User: The target is a cutinase from Sordariomycetes.

Target sequence: MKTAAITTALLAALAAANPIEVRQASGCKAFTLLFARGTTEMGTLGSVVGPSLQTNTQSALGADQVTVEGVSYPADMGGIMSESTGSGPGSVAMANQANSWLQKCPSTKLILTGYSQGGMVVHNAAKKLSGKPIVAAVTFGDPFKGQAVTGVATGKFKSFCATGDSVCSAGGCASSGGCTSTSASGHIGYGSDTKAAASFIKTAVA

Starting nanobody, numbered sequentially: DVQLQASGGGSVQAGGSLRLSCVASQNVSKFYFSGWYRQVPGSQRERVALIHRDMTEYAGSVEGRFTISRDNAKNSIYLQMNNLKPEDSAVYYCRAFDGRNYWGQGTQVTVSS

Here is the predicted structure of the unmutated complex.
């Protein structure tokens, strides 16, 4: 006498977990703009370029289309030395933040931006991001203005250099889509270029 | 195309002073930064002093004893070294950067105890 109890395993309708590997977090946007501030600037966005670049890029692309994040690095004088040789705390930080965003948001595209020391950070970080989706780069008062940005076509790179800004006076403008600036205050007036920078980015990523 | 010529090294007793000079072939106001480095045999070249715009920075071992400065009229970058110690003995190099790196030839500093 063995009563085979047919245990009908009720497949509890446990909701299948959403596929994790292809879904982006709810904070993911089409573009991720990273900004490296200048030497001694406070916070991560600084004051000369970062805040107005954030505002103007969000306006041009739509705030729901672009994440704007400042690069967390010391922005000190030691970093000027390190970045001038091809790598430093800023370029390591930008590359790490870019890779973290790509892991969190696999479909995001990178826009690399930087002011002064942060301009060198862009060039150096791009070399660490070979094969990653960098769709535009913009620099302001950039000591490396005369150099290309690795993985970014000449027409997708803009390097604003103010008349009278000796920081970016060397090297031509041939490595970028141009370098004309409206800054009336030399190295510290690049806030006036952030609307033109946002328009360039909108065109570059279209 | 920028040339840097370092000079002013020599031998001095501990507690003495030396002034290093680095003459540039172009206006030193055009450099993004300038600096002094030193190297002892068997070691990497070390940063001693840096000048960028109106800011200066020093290695901790020389702070308060060494002063970096520039003179735009003479196209020169200086390192004033006071209260020298035997540990300061090295070859000293000047550096400038305008998007490209320029190095002066070394000048030997020897501090005897």
């Amino acid at each position: 006498m063995k009563t085979a109890a047919i245990t009908t395993a009720l497949l509890a309708a446990l909701a299948a977990a959403n596929p994790i590997e292809v879904r982006q977090a709810s904070g993911c946007k089409a573009f991720t703009l990273l900004f490296a501030r200048g030497t001694t600037e406070m916070g991560t966005l600084g004051s000369v370029v970062g805040p107005s670049l954030q505002t103007n890029t969000q306006s041009a692309l739509g705030a729901d289309q672009v994440t704007v994040e400042g690069v967390s690095y010391p922005a000190d004088m030691g970093g000027i030395m390190s970045e001038s040789t091809g790598s430093g705390p800023g370029s390591v930080a930008m590359a790490n933040q870019a890779n973290s965003w790509l892991q969190k948001c696999p479909s995001t595209k990178l826009i690399l931006t930087g002011y002064s020391q942060g301009g060198m950070v862009v060039h150096n970080a791009a070399k660490k991001l070979s094969g990653k989706p960098i769709v535009a780069a913009v620099t302001f008062g950039d000591p490396f203005k005369g150099q290309a940005v690795t993985g970014v076509a000449t027409g997708k790179f803009k390097s604003f250099c103010a008349t009278g800004d000796s920081v970016c006076s060397a090297g031509g403008c041939a490595s970028s889509g141009g370098c004309t600036s409206t800054s009336a205050s030399g190295h510290i007036g690049y806030g006036s270029d952030t609307k033109a920078a946002a328009s360039f980015i909108k065109t570059a990523v279209a | 195309d920028v040339q840097l010529q370092a000079s002013g090294g020599g031998s001095v007793q501990a507690g003495g002073s030396l002034r290093l000079s680095c003459v540039a072939s172009q206006n030193v106001s055009k450099f993004y930064f300038s600096g002094w480095y030193r190297q002892v045999p068997g070691s990497q070249r070390e940063r001693v002093a840096l000048i960028h715009r109106d800011m200066t920075e020093y290695a901790g071992s020389v702070e308060g004893r060494f002063t970096i400065s520039r003179d735009n009229a003479k196209n020169s970058i200086y390192l004033q070294m006071n209260n020298l110690k035997p540990e300061d003995s090295a070859v000293y190099y000047c550096r400038a950067f305008d998007g490209r790196n320029y190095w002066g030839q070394g000048t030997q500093v020897t501090v005897s105890s």

Nothing here is measured in a lab, so every structure and outcome is a computed prediction.

Which way does predicted binding move with the binder mutations F33Y and T56M?

Advisor: Downward. F33 in CDR1 rests against the target's helical residues I80, M81 and S84, while T56 in CDR2 only grazes the target's M77. The variant has no reliable pose. An added hydroxyl may suit that greasy patch poorly, but neither mutation is isolated, so both are dropped.

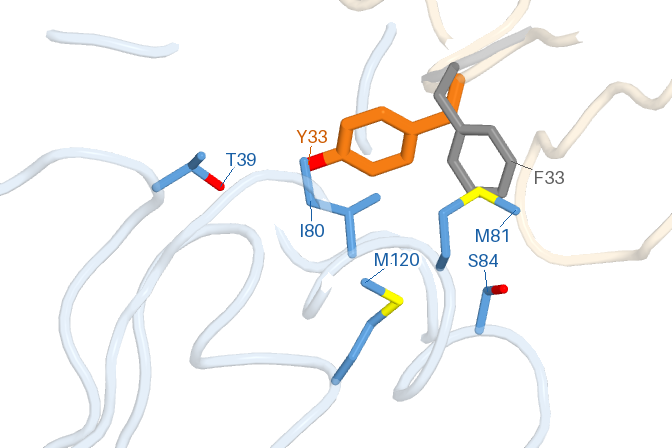
F33Y overlaid on the earlier pose near target I80, M81 and S84, with the old side chain gray, the new orange and target residues blue. In every panel, a dashed line is a polar contact in that particular model; the description keeps to bonds found in a majority of the models.

User: Up, down or flat: how does F97L affect predicted binding?

Advisor: Down. F97 in CDR3 lies against the target's S84, M120 and F144, and the leucine variant cannot be placed confidently. Leucine is still hydrophobic, so the ring's size and flat face probably matter.

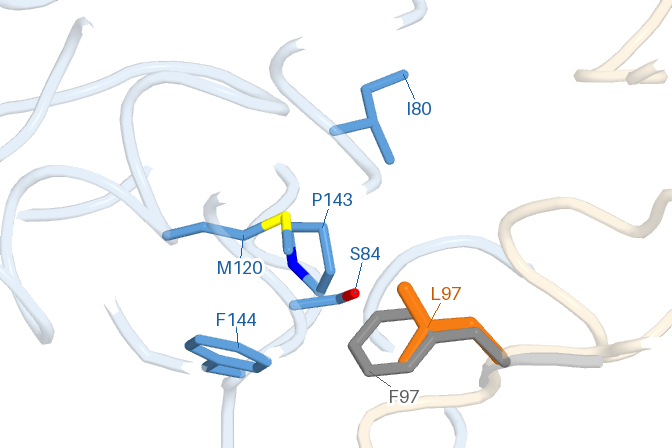
F97L near target S84, M120 and F144.

User: Is the T56S variant predicted to bind worse than the best design so far?

Advisor: No, about the same. Removing a methyl group ends the faint contact with the target's M77, which apparently contributes little. The starting design stays.

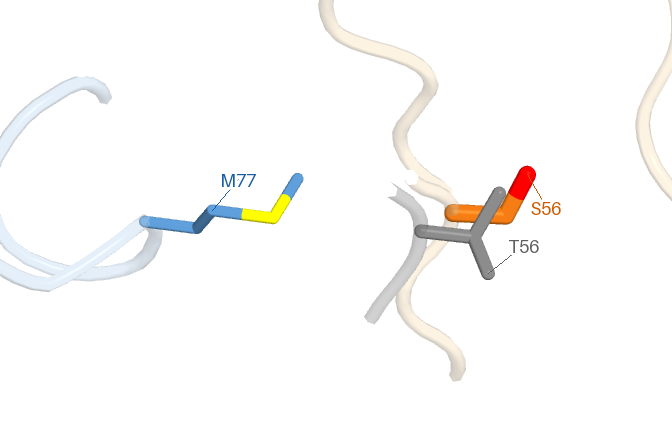
T56S beside target M77.

User: Is K30R with F33L predicted to be beneficial, detrimental or neutral?

Advisor: Neutral. In CDR1, K30 brushes the target's S166, and arginine also brushes A170. L33 loses the target's S84 but keeps I80 and M81, suggesting that another hydrophobic side chain can serve here, though the two effects could offset each other. Neither is kept.

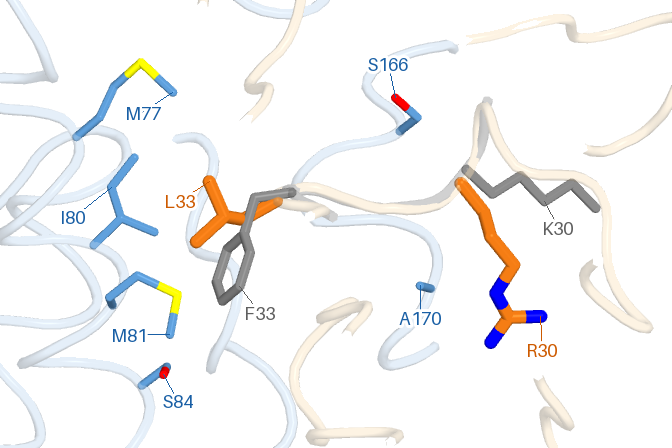
F33L and K30R with target I80, M81, S84, S166 and A170.

User: Is Y32H bad news for predicted binding?

Advisor: Yes, it suffers. Y32 in CDR1 nestles among the target's I80, M120, P143 and V167 and hydrogen-bonds to the backbone of its Q117. Histidine yields no dependable pose, plausibly because it is too small and polar to fill this hydrophobic site.

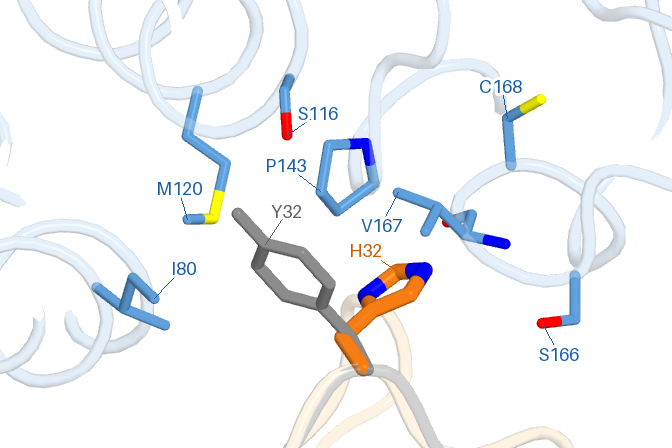
Y32H overlaid on the earlier pose among target I80, M120, P143 and V167.

User: After F33R and L50R, does predicted binding go down?

Advisor: Yes, it falls. F33 and CDR2's L50 together cover the target's M77, I80 and M81, and with two arginines the pose becomes uncertain. Burying charge against these nonpolar side chains is likely costly, although the blame cannot be divided.

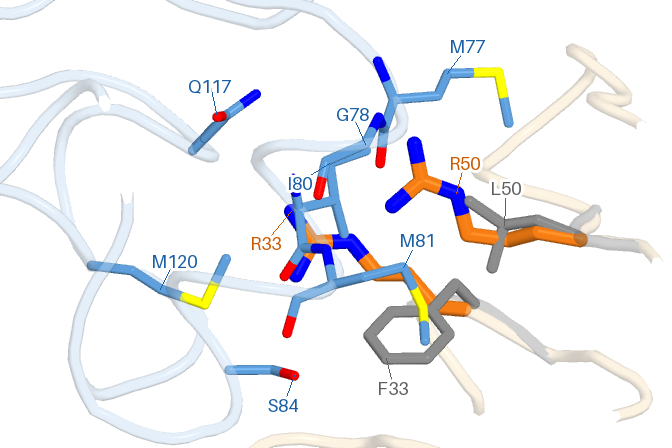
F33R and L50R overlaid on the earlier pose near target M77, I80 and M81.

User: Where does T56V take predicted binding?

Advisor: Nowhere; it stays flat. Valine swaps threonine's hydroxyl for a methyl and still only skims the target's M77. Like serine, it suggests a peripheral position, and it is not kept.

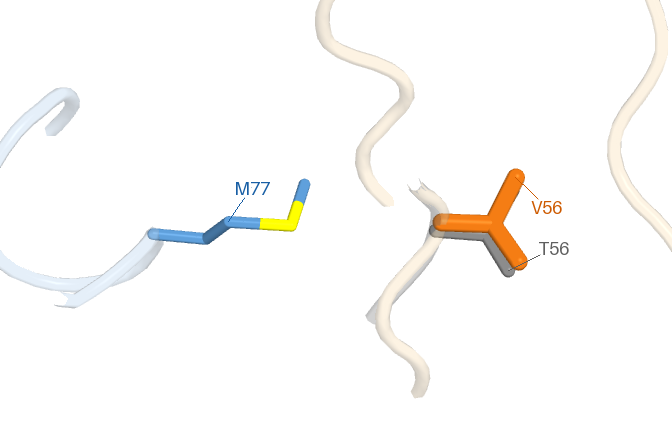
T56V beside target M77.

User: Is the prediction up, down or flat for Y32F with F33S?

Advisor: Down, with no trustworthy pose. F32 lacks the hydroxyl to bond with the target's Q117 backbone, and S33 has little bulk to set against its I80 and M81. Either loss could be responsible. The starting design remains the best design so far.

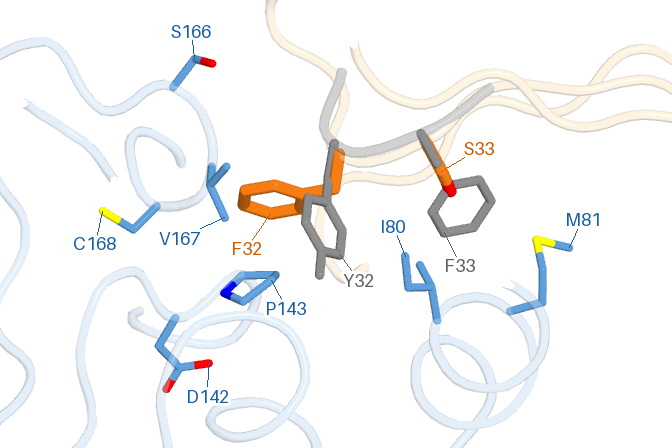
Y32F and F33S overlaid on the earlier pose near target I80, M81, P143 and V167.

User: Does R53F make a worse binder in the predictions?

Advisor: No, a better one. R53 in CDR2 makes only glancing contact with the target's H187 and I188, whereas phenylalanine settles against its loop residues V167 and H187. A rigid, nonpolar ring probably complements them better than a flexible, charged chain. R53F is carried forward.

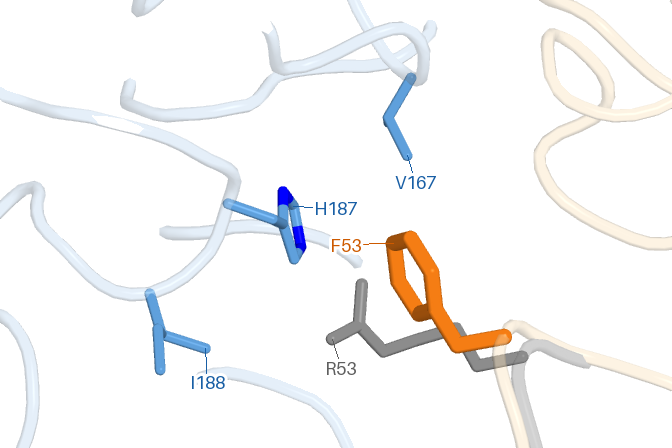
R53F with target V167, H187 and I188.

User: With F53 in place, which label does the prediction give F97L: beneficial, detrimental or neutral?

Advisor: Detrimental, by a large margin. F97 again meets the target's S84, M120 and F144, and leucine again leaves no convincing pose. The gain at binder position 53 does not appear to replace this ring.

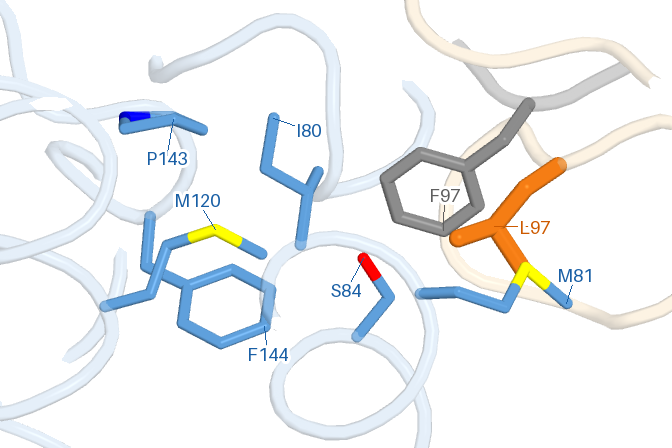
F97L among target S84, M120, P143 and F144.

User: Is F53E bad news for modelled binding?

Advisor: Yes, it weakens. Glutamate gives up the target's V167 and scarcely reaches H187. Both charges have now fared worse than phenylalanine, which points to a preference for nonpolar surface. F53 stays.

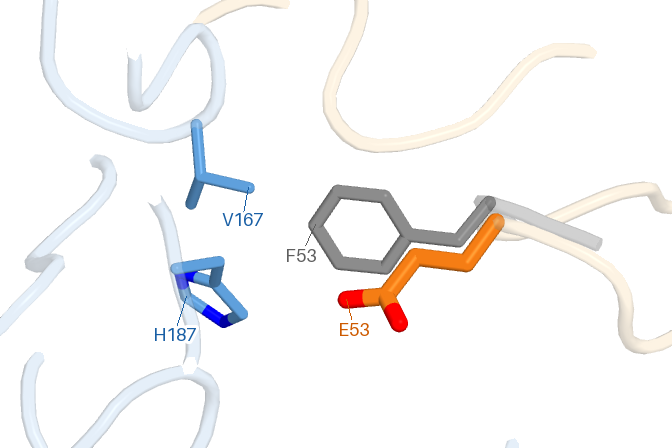
F53E beside target V167 and H187.

User: Does predicted binding drop after K30N and R95N?

Advisor: No, it rises. K30 now rests on the target's S166, which asparagine only brushes. In CDR3, R95 hydrogen-bonds to the target's S84; N95 makes no lasting contact, but the binder's N101 gains a bond to that serine. Both mutations remove positive charge, yet the contacts do not clearly explain the gain or assign the credit. Both are carried forward.

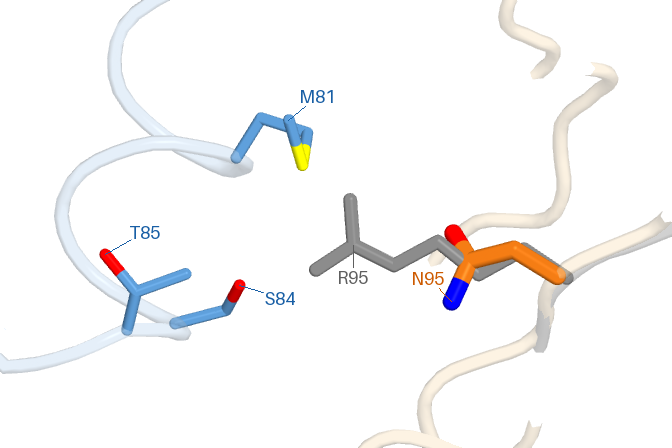
R95N near target M81, S84 and T85.

User: Which direction does predicted binding take with E57D and D98Y?

Advisor: Upward. In CDR2, the shorter D57 keeps E57's contact with the target's M77. In CDR3, D98's backbone hydrogen bond to the target's K145 gives way to tyrosine lying against A170. Elsewhere, binder S29 and Y32 lose hydrogen bonds to target S166 and S116 respectively, and binder H52 leaves target T39. The new ring's packing may outweigh those losses, but neither mutation is tested alone. Both join the best design so far.

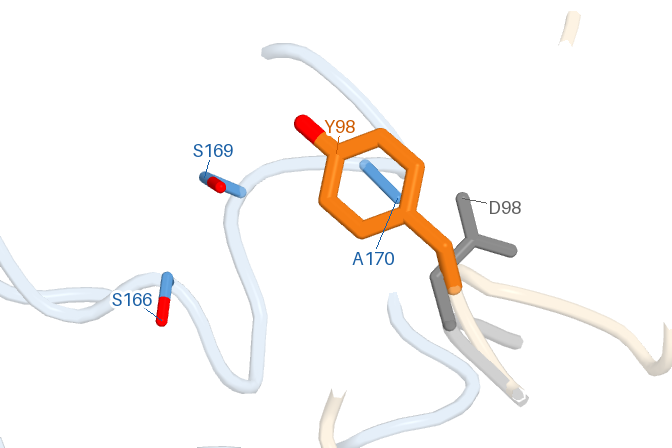
D98Y near target S166, S169 and A170.

User: On this design, does F97L send predicted binding up, down or leave it flat?

Advisor: Down. F97 now touches the target's S84, P143 and F144, and leucine keeps S84 and F144 but loses P143. That fits the idea that the smaller side chain underfills the site. F97 stays.

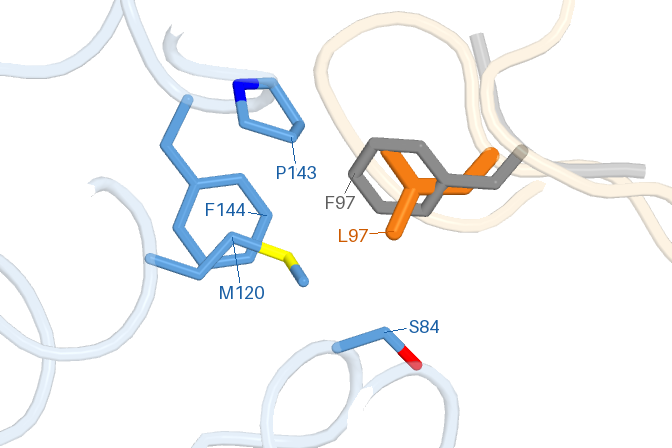
F97L with target S84, M120, P143 and F144.

User: Is Y32L expected to bind worse than the best design so far?

Advisor: Yes, worse. Leucine touches the same target residues as tyrosine: I80, M120, P143 and V167. Elsewhere, binder F97 gains the target's M120, but binder R47, F53 and D57 lose target M81, H187 and M77 respectively. The local contacts do not explain the drop; perhaps tyrosine's bulk seats the whole binder better. Y32 stays.

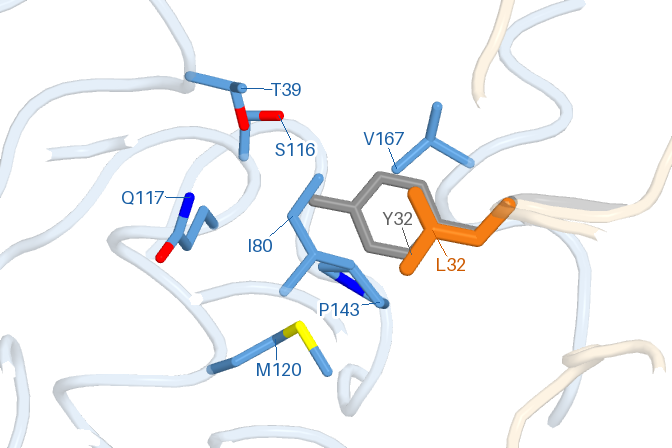
Y32L among target I80, M120, P143 and V167.

User: Which design is best overall?

Advisor: The one carrying K30N, R53F, E57D, R95N and D98Y. It is predicted to bind far better than the start, with a confidently modelled interface.

Final sequence: DVQLQASGGGSVQAGGSLRLSCVASQNVSNFYFSGWYRQVPGSQRERVALIHFDMTDYAGSVEGRFTISRDNAKNSIYLQMNNLKPEDSAVYYCNAFYGRNYWGQGTQVTVSS

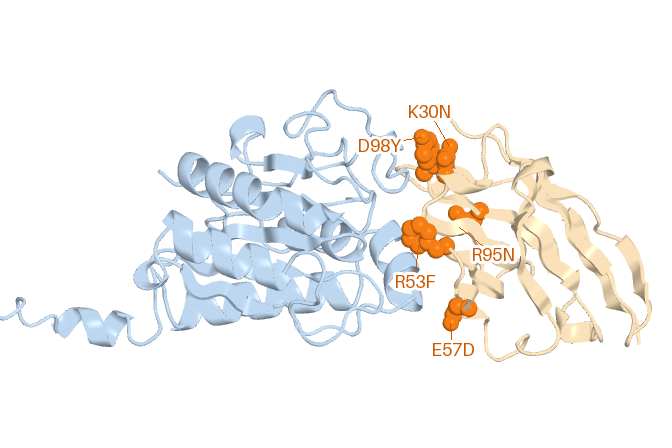
The final complex, with the target pale blue, the binder pale orange and side chains that differ from the start as orange spheres.

User: What does this target want from a binder?

Advisor: The predictions favor a largely hydrophobic interface built around three binder rings. Y32 fills the site among target I80, M120, P143 and V167; F97 meets target S84, P143 and F144; and F53 covers target V167 and H187.

Binder F33 and L50 supply nonpolar cover for target M77, I80 and M81, helped by framework Y37 and R47 and by CDR2's H52, M55 and D57. Binder N101 hydrogen-bonds to target S84. The predictions also favor N30 with N95, and D57 with Y98, though only as pairs. Binder position 56 accepts threonine, serine or valine.

On the binder, the predictions argue against leucine at 97, histidine or leucine at 32, and arginine or glutamate at 53. Tyrosine, serine and arginine at 33, and arginine at 50, are also suspect, although each appears only alongside another mutation.